# Side-chain swaps in a minibinder against a Bacteroidota ABC transporter ATPase

The target was an ABC transporter ATPase from Bacteroidota, or possibly one domain of it: MNDTNSLGPSSRVWIYHSNRPLTKEECTRVSMETAAFARKWTAHNQQLMAWGGVVEDRFVVLMVDESRTGASGCSIDSSVHFIQSLEQKFGLELFNRLLLSYRHGDGLQTIPMSELQHELQEGKLTMDTMVANTLVSTKKEFDTGFFAPLKDTWVANMV

The starting design was an 87-residue minibinder: SLKAVVQIAIQRLKQFGTSSSDKRWAKKLREYAEADDPDAVRRLYRKAISSRGGDDDDDGGLSPASRYAVKEAAELLLFYLERRRKQ

Structure prediction before any mutation:
Amino acid sequence: MNDTNSLGPSSRVWIYHSNRPLTKEECTRVSMETAAFARKWTAHNQQLMAWGGVVEDRFVVLMVDESRTGASGCSIDSSVHFIQSLEQKFGLELFNRLLLSYRHGDGLQTIPMSELQHELQEGKLTMDTMVANTLVSTKKEFDTGFFAPLKDTWVANMV
Amino acid sequence: SLKAVVQIAIQRLKQFGTSSSDKRWAKKLREYAEADDPDAVRRLYRKAISSRGGDDDDDGGLSPASRYAVKEAAELLLFYLERRRKQ
């Protein structure tokens, strides 16, 4: 993500977890639309220092560096409407906090949280398995710990 | 722990809004979760998703972003409370 290098470590981050893997074409199209939204994203009639993209064929991510101008309530509402448009256009679910993605082999597996205990019992993952922490809220947290051991994330509270 | 889950839910709400309505909803979520009252959390969830769910004490209702954040926070708490009951 070369464009995020200009954003400071305290930049705000919003992560929207897809209920399914995006195809290669969908990743391209969704990334293009999300980047376009970020380029036009304003608050108080000023351009936000923003980035938008798709990560790991599973996550739509928005970032705002608030060092000059911070996001307003209206600008955050606009981003929610934008994410809703992606859901409708691509047939995705992007507002489900109760999804878990974990690394398994060379890939990423996405399950409903309700299946977590069963999959732990079957040994498909462990408390040390790397999982996506969708509650990271700063660029520093995203860059250093978006994937972290299950035991070190909020997900451990659901086991 | 319940305290940790409540804090997570509150942090999510704060990410999308900072109004007095958001703070009031956060307080209600904490109180109902600590009282182990999933029916109260379900009622709060239903109110958050209703187009007519604004409170008399807020700035004319929750914003779209805050409404979704409250919905997500309530869903997380309900999942935890229901799971704890089944242990």

The site on the target included a helical stretch bearing I76, D77, V80, H81 and Q84, strand residues R12 to Y16, and loop residues F95, R97, L98 and L135. It extended to helical residues M113, S114, Q117, W154, N157 and M158. The binder engaged this surface mainly through helices 1 and 4. All structures and binding outcomes were computed, and none came from experiment. Each step was compared with the baseline, the best design up to that point.

## 1. E72F

Binder E72, in helix 4, formed a salt bridge with target R97. With phenylalanine in its place, predicted binding was probably indistinguishable from the baseline.

F72 lay against target N96, L98 and L135, while binder I8 lost target L135 and binder L76 lost target W154. New nonpolar contact may have offset these losses and the missing salt bridge. The swap was not kept.

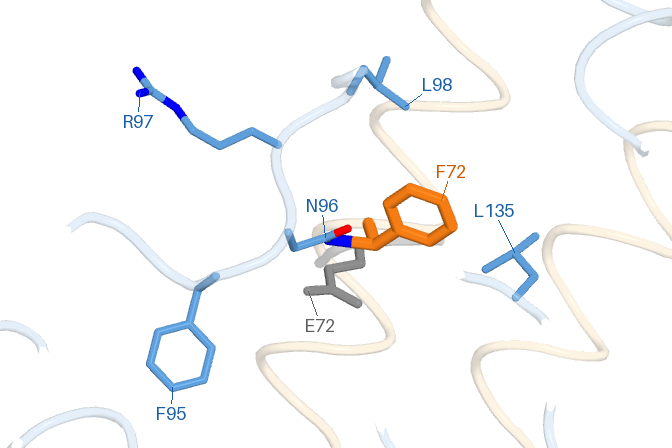
E72F, with the old side chain in gray, the new one in orange, and target F95, N96, R97, L98 and L135 in blue. The close-ups each come from a single predicted structure, whose polar contacts are dashed; the description keeps to bonds found in a majority of the models.

## 2. I8V

Binder I8, in helix 1, rested against target L135 and W154. The predicted outcome of shortening it to valine was no real change in binding.

V8 reached the same residues, which suggested that the extra carbon of isoleucine contributed little. The starting design remained the baseline.

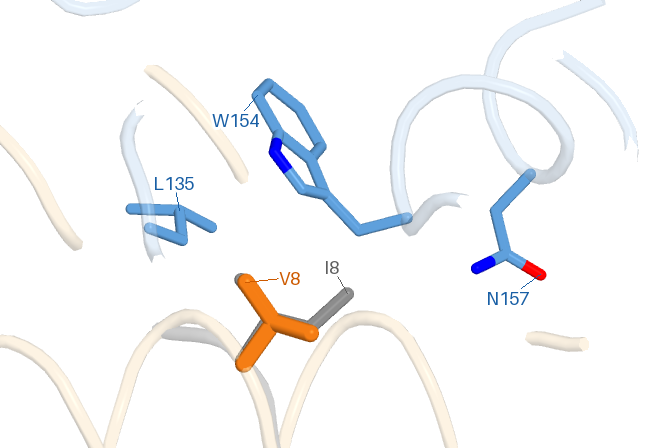
I8V beside target L135, W154 and N157.

## 3. A65L

Binder A65, in helix 4, sat against target I76 and D77 and hydrogen-bonded to D77 through its backbone. The leucine variant was predicted to be a far looser binder than the baseline.

L65 retained only target I76. Binder P64 also lost D77, and binder R83 lost its hydrogen bond to target Q117. Contacts shifted along helix 1 too, where binder R12 picked up target R97 and the backbone of T134. The larger side chain probably did not fit where the helices approached closely, and so displaced the binder. Alanine was retained.

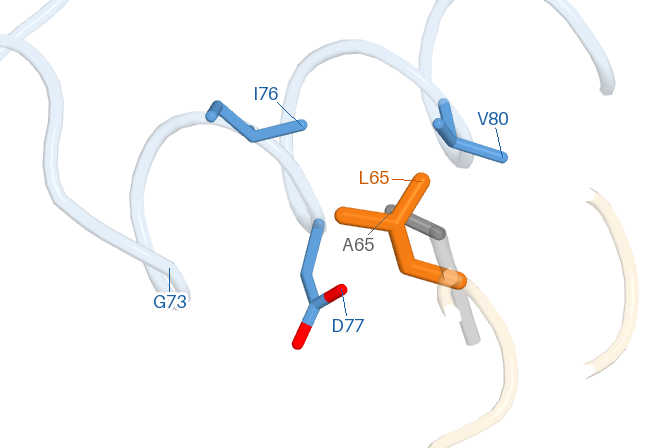
A65L with target G73, I76, D77 and V80.

## 4. E72K

This swap reversed the charge of binder E72, the salt-bridge partner of target R97. For the E72K variant, the modelled interface bound worse.

K72 touched target F95 and R97 and hydrogen-bonded to the F95 backbone, while binder S1 and V5 lost target N157. Phenylalanine had removed the salt bridge without penalty, so the likelier cause was the added positive charge beside R97, which already had binder R12 nearby. The swap was discarded.

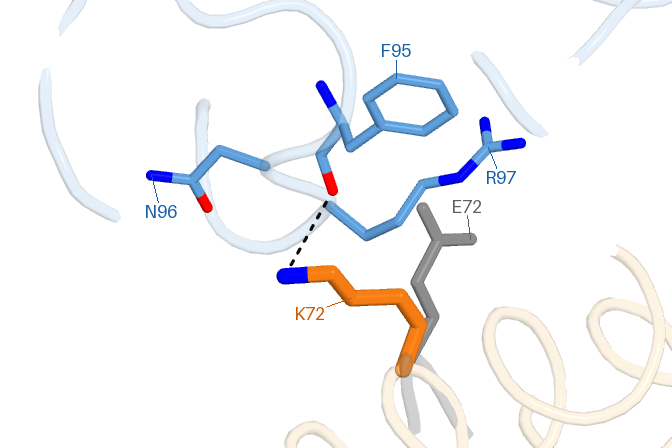
E72K near target F95, N96 and R97.

## 5. F16L

Binder F16, in helix 1, contacted target W14 and V80. Under F16L, predicted binding was preserved.

L16 only grazed target W14 and I76. That so little contact sufficed suggested that the aromatic ring was not a major anchor. The baseline stayed as it was.

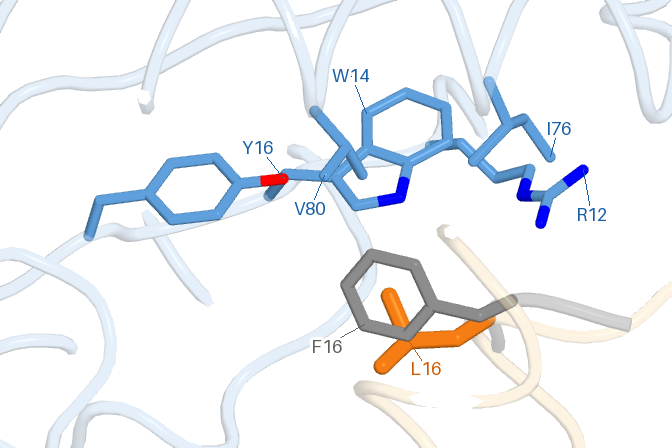
F16L among target R12, W14, Y16, I76 and V80.

## 6. I8F

This step placed an aromatic ring at binder position 8, where isoleucine met target L135 and W154. Given I8F, binding was expected to be unaltered.

F8 kept both partners. Binder Q11 gained a hydrogen bond to the target L135 backbone, and binder R12 and A65 gained contact with target R97 and V80, respectively. These additions brought no evident benefit, and position 8 appeared to accept nonpolar side chains of quite different sizes. The swap was not adopted.

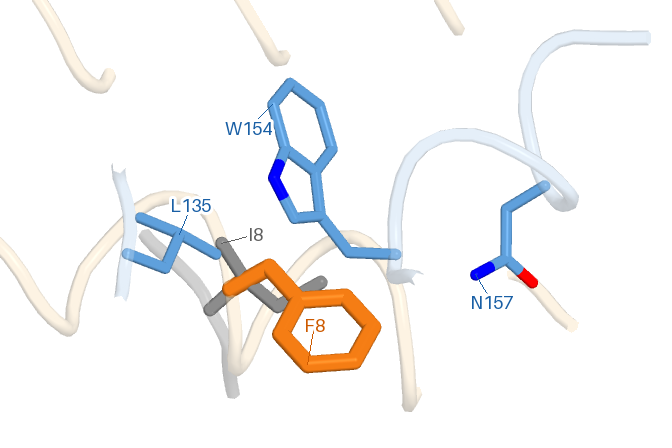
I8F alongside target L135, W154 and N157.

## 7. F16W

Binder F16, which lay against target W14 and V80, was enlarged to tryptophan. In the prediction, the variant was probably no different from the baseline.

W16 contacted target W14, Y16 and R97 and hydrogen-bonded to Y16, but no longer met V80. Binder Q15 gained a backbone hydrogen bond to target W14, and binder S1 lost its bond to target N157. Gains and losses may have cancelled, or the position may simply have mattered little, as leucine had suggested. F16 stayed.

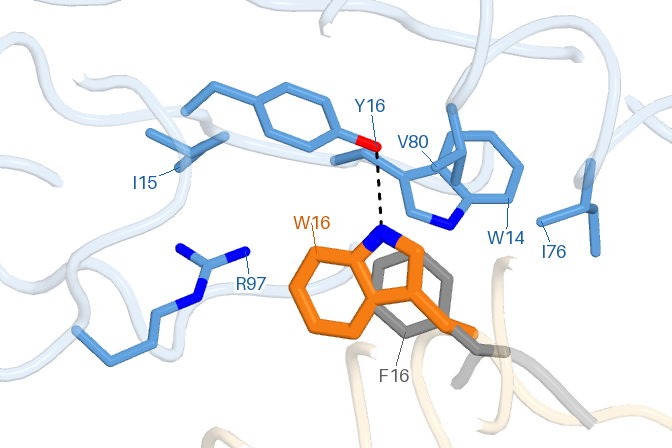
F16W with target W14, Y16, V80 and R97.

## 8. R12E/F16T

Binder R12, in helix 1, sat near the like charge of target R97, and binder F16 touched target W14 and V80. The computed outcome of R12E/F16T was no real change in binding.

E12 formed a salt bridge with target R97 and met L135, whereas T16 merely brushed target I76. Binder K71 gained a hydrogen bond to the target F95 backbone, but binder I8 and Q15 lost their packing against target L135 and W14, respectively. Better charge pairing may have balanced poorer packing, or both swaps may have been nearly neutral. Neither was carried forward.

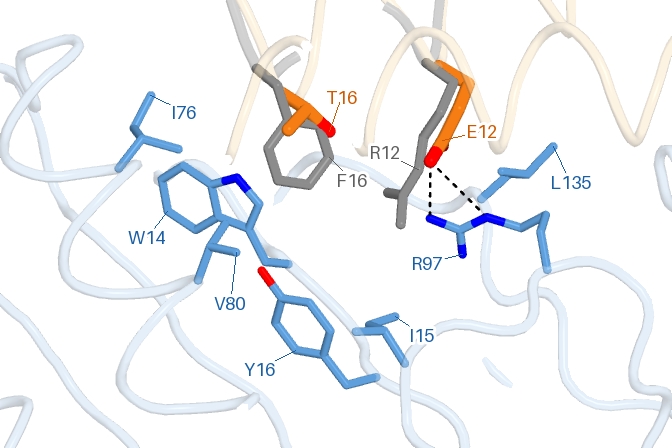
R12E/F16T with target W14, I76, V80, R97 and L135.

## 9. L76Y

Binder L76, in helix 4, nestled against target W154 and M158. When tyrosine was evaluated there, the result was a looser predicted binder than the baseline.

Y76 kept target W154 and reached L98, but lost M158. Binder Q15 gained a backbone hydrogen bond to target W14. A long ring with a polar tip may have been hard to accommodate in this largely nonpolar patch. The swap was dropped.

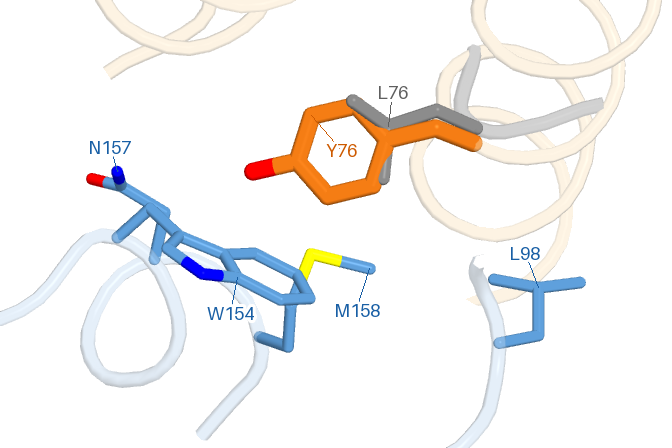
L76Y among target L98, W154, N157 and M158.

## 10. R83H

Binder R83, in helix 4, hydrogen-bonded to target Q117 and the M158 backbone, and touched V159. For the R83H variant, the modelled interface bound no differently.

H83 preserved both hydrogen bonds and leaned on target Q117 instead of V159. Hydrogen bonding therefore seemed more relevant here than the length or full charge of arginine. The baseline was unchanged.

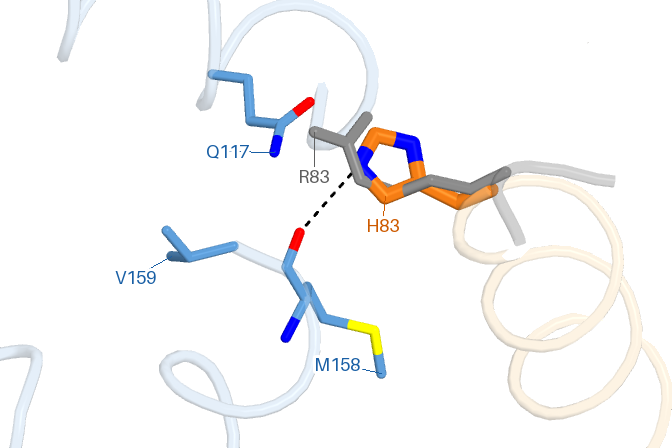
R83H beside target Q117, M158 and V159.

## 11. L76I

Binder L76, in contact with target W154 and M158, was replaced by its isomer isoleucine. Predicted binding under L76I was improved.

The new side chain lay against target R97 rather than its former partners. Binder Q15 gained a backbone hydrogen bond to target W14, and binder I8 lost target L135. These contacts did not readily explain the gain, since the Q15 bond had also appeared with L76Y. A compact side chain branched near the backbone may simply have fitted better. The L76I design became the baseline.

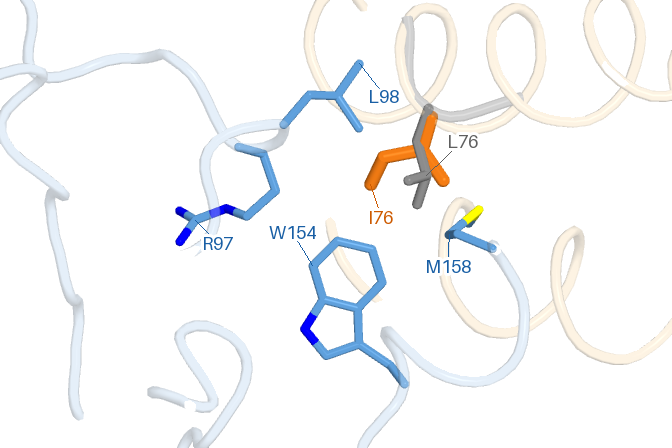
L76I with target R97, L98, W154 and M158.

## 12. I8S/E72W

In the new baseline, binder I8 touched target W154, and binder E72 lay along target R97 in a salt bridge. Given I8S/E72W, binding was expected to be greatly diminished.

S8 still met W154. W72 lost the salt bridge, contacted target Y16, F95 and R97, and hydrogen-bonded to the F95 backbone. Binder Q11 and Q15 picked up target S137, and Q15 ceased to pack against target W14. The bulky indole may have shifted the binder while serine offered less nonpolar surface, but neither swap was tested alone. Both were rejected.

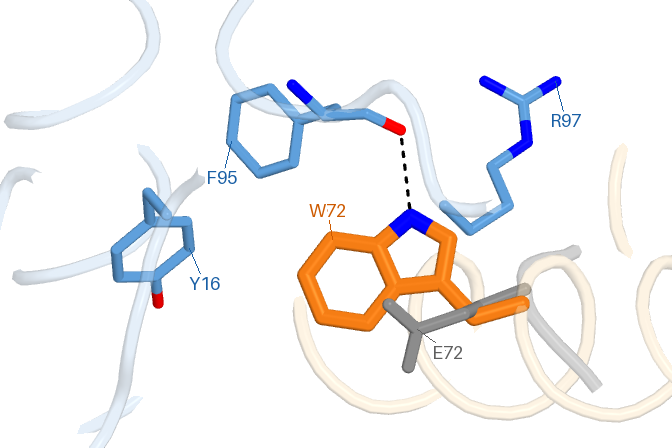
E72W near target Y16, F95 and R97.

## 13. I8N/R12E

Binder I8 contacted target W154, while binder R12 touched target L135 and sat near the positive R97. The I8N/R12E variant was predicted to be about as tight a binder as the baseline.

N8 met target L135 and W154, and E12 touched L135 and formed a salt bridge with R97. Binder E72 exchanged its own salt bridge for a hydrogen bond to the R97 backbone, and binder Y80 reached target N157. R97 had in effect changed acidic partners, which may explain the lack of net gain. The pair was not kept.

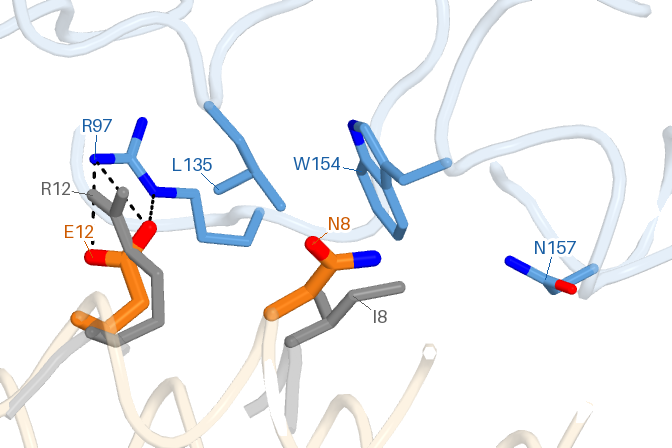
I8N/R12E with target R97, L135, W154 and N157.

## 14. Q15N/A65E

Binder Q15, in helix 1, hydrogen-bonded to target R12, V13 and W14 and rested on W14. Binder A65 sat against target I76 and D77, with a backbone hydrogen bond to D77. For the Q15N/A65E variant, the computed interface bound worse.

N15 kept the hydrogen bonds but lost the packing against W14. E65 touched only target G73, and binder P64 lost target H81. A larger, acidic residue near target D77 was a plausible cause, consistent with A65L, although a contribution from Q15N could not be excluded. Neither swap was retained.

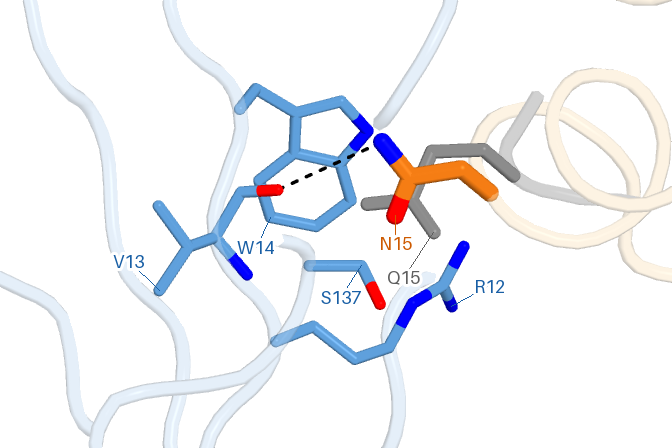
Q15N beside target R12, V13, W14 and S137.

## 15. P64F/A69G

In helix 4, binder P64 touched target D77 and H81, whereas binder A69 had no persistent contact with the target. Under P64F/A69G, predicted binding was improved.

F64 spread across target D77, V80, H81 and Q84, while G69 still lacked a stable partner. Binder Y68 added contact with target V80 and a hydrogen bond to Q84, and binder E75 reached target L98. Broader coverage of the target helix by the ring was the most visible explanation, but its effect was not separated from that of A69G. Both swaps entered the baseline.

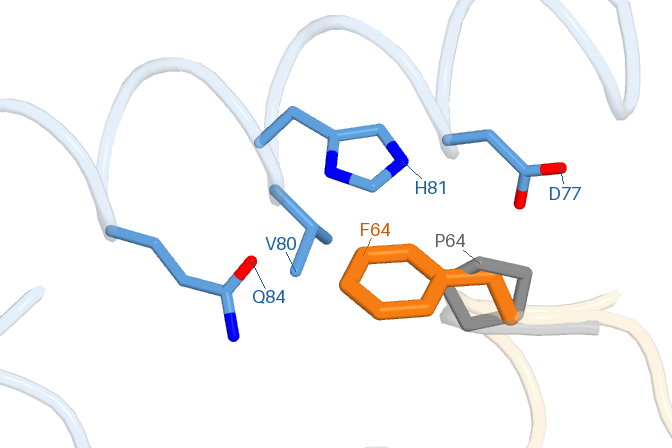
P64F with target D77, V80, H81 and Q84.

## 16. K3P

Binder K3, near the start of helix 1, made no lasting contact with the target. Given K3P, binding was expected to be unaltered.

P3 made none either. Proline is often tolerated in the first turn of a helix, which may explain why it had no apparent cost. The swap was not kept.

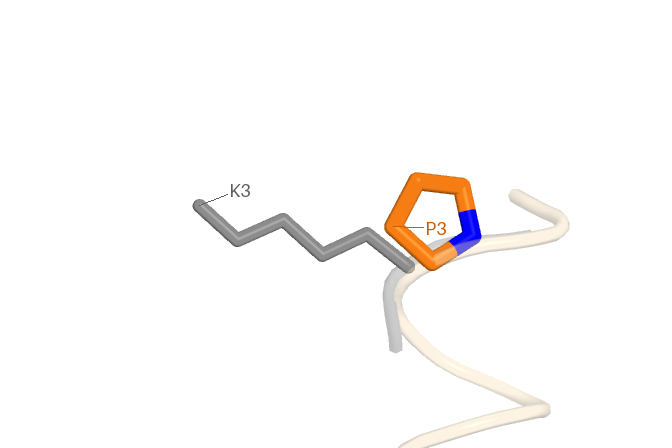
K3P, with no target residue close enough to be drawn.

## Final design

The best design carried P64F/A69G/L76I and was predicted to bind far better than the starting design, with a confidently modelled interface.

Its sequence was: SLKAVVQIAIQRLKQFGTSSSDKRWAKKLREYAEADDPDAVRRLYRKAISSRGGDDDDDGGLSFASRYGVKEAAEILLFYLERRRKQ

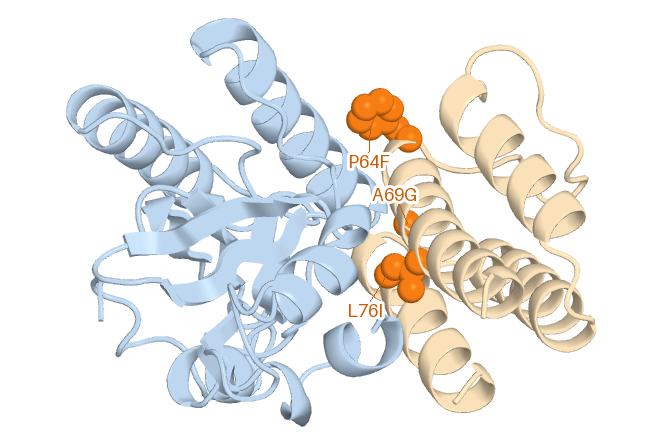
The final complex, with the target in pale blue, the binder in pale orange and the side chains changed by P64F/A69G/L76I as orange spheres.

## What the predictions favored

Along the target helix from I76 to Q84, the predictions favored a small residue at binder position 65, flanked by aromatic side chains at 64 and 68. The evidence for F64 came only together with G69, and Y68 was never varied. At binder position 76, near target R97 and W154, isoleucine was preferred to leucine, and leucine to tyrosine. At position 72, glutamate paired with target R97, although phenylalanine served about as well.

Binder Q15 hydrogen-bonded to the target strand, and either arginine or histidine at position 83 supplied bonds to target Q117 and the M158 backbone. Binder V5, F79 and Y80 provided nonpolar contact around target M158, but their importance was untested. Positions 8 and 16 tolerated varied side chains, and glutamate at 12 brought no net gain in either pairing.

The predictions argued against added bulk at binder position 65, a positive charge at 72 and tyrosine at 76, and against the combinations I8S/E72W and Q15N/A65E. Overall, they favored a well-fitted helix 4, where every retained swap lay, and did not reward extra contacts as such.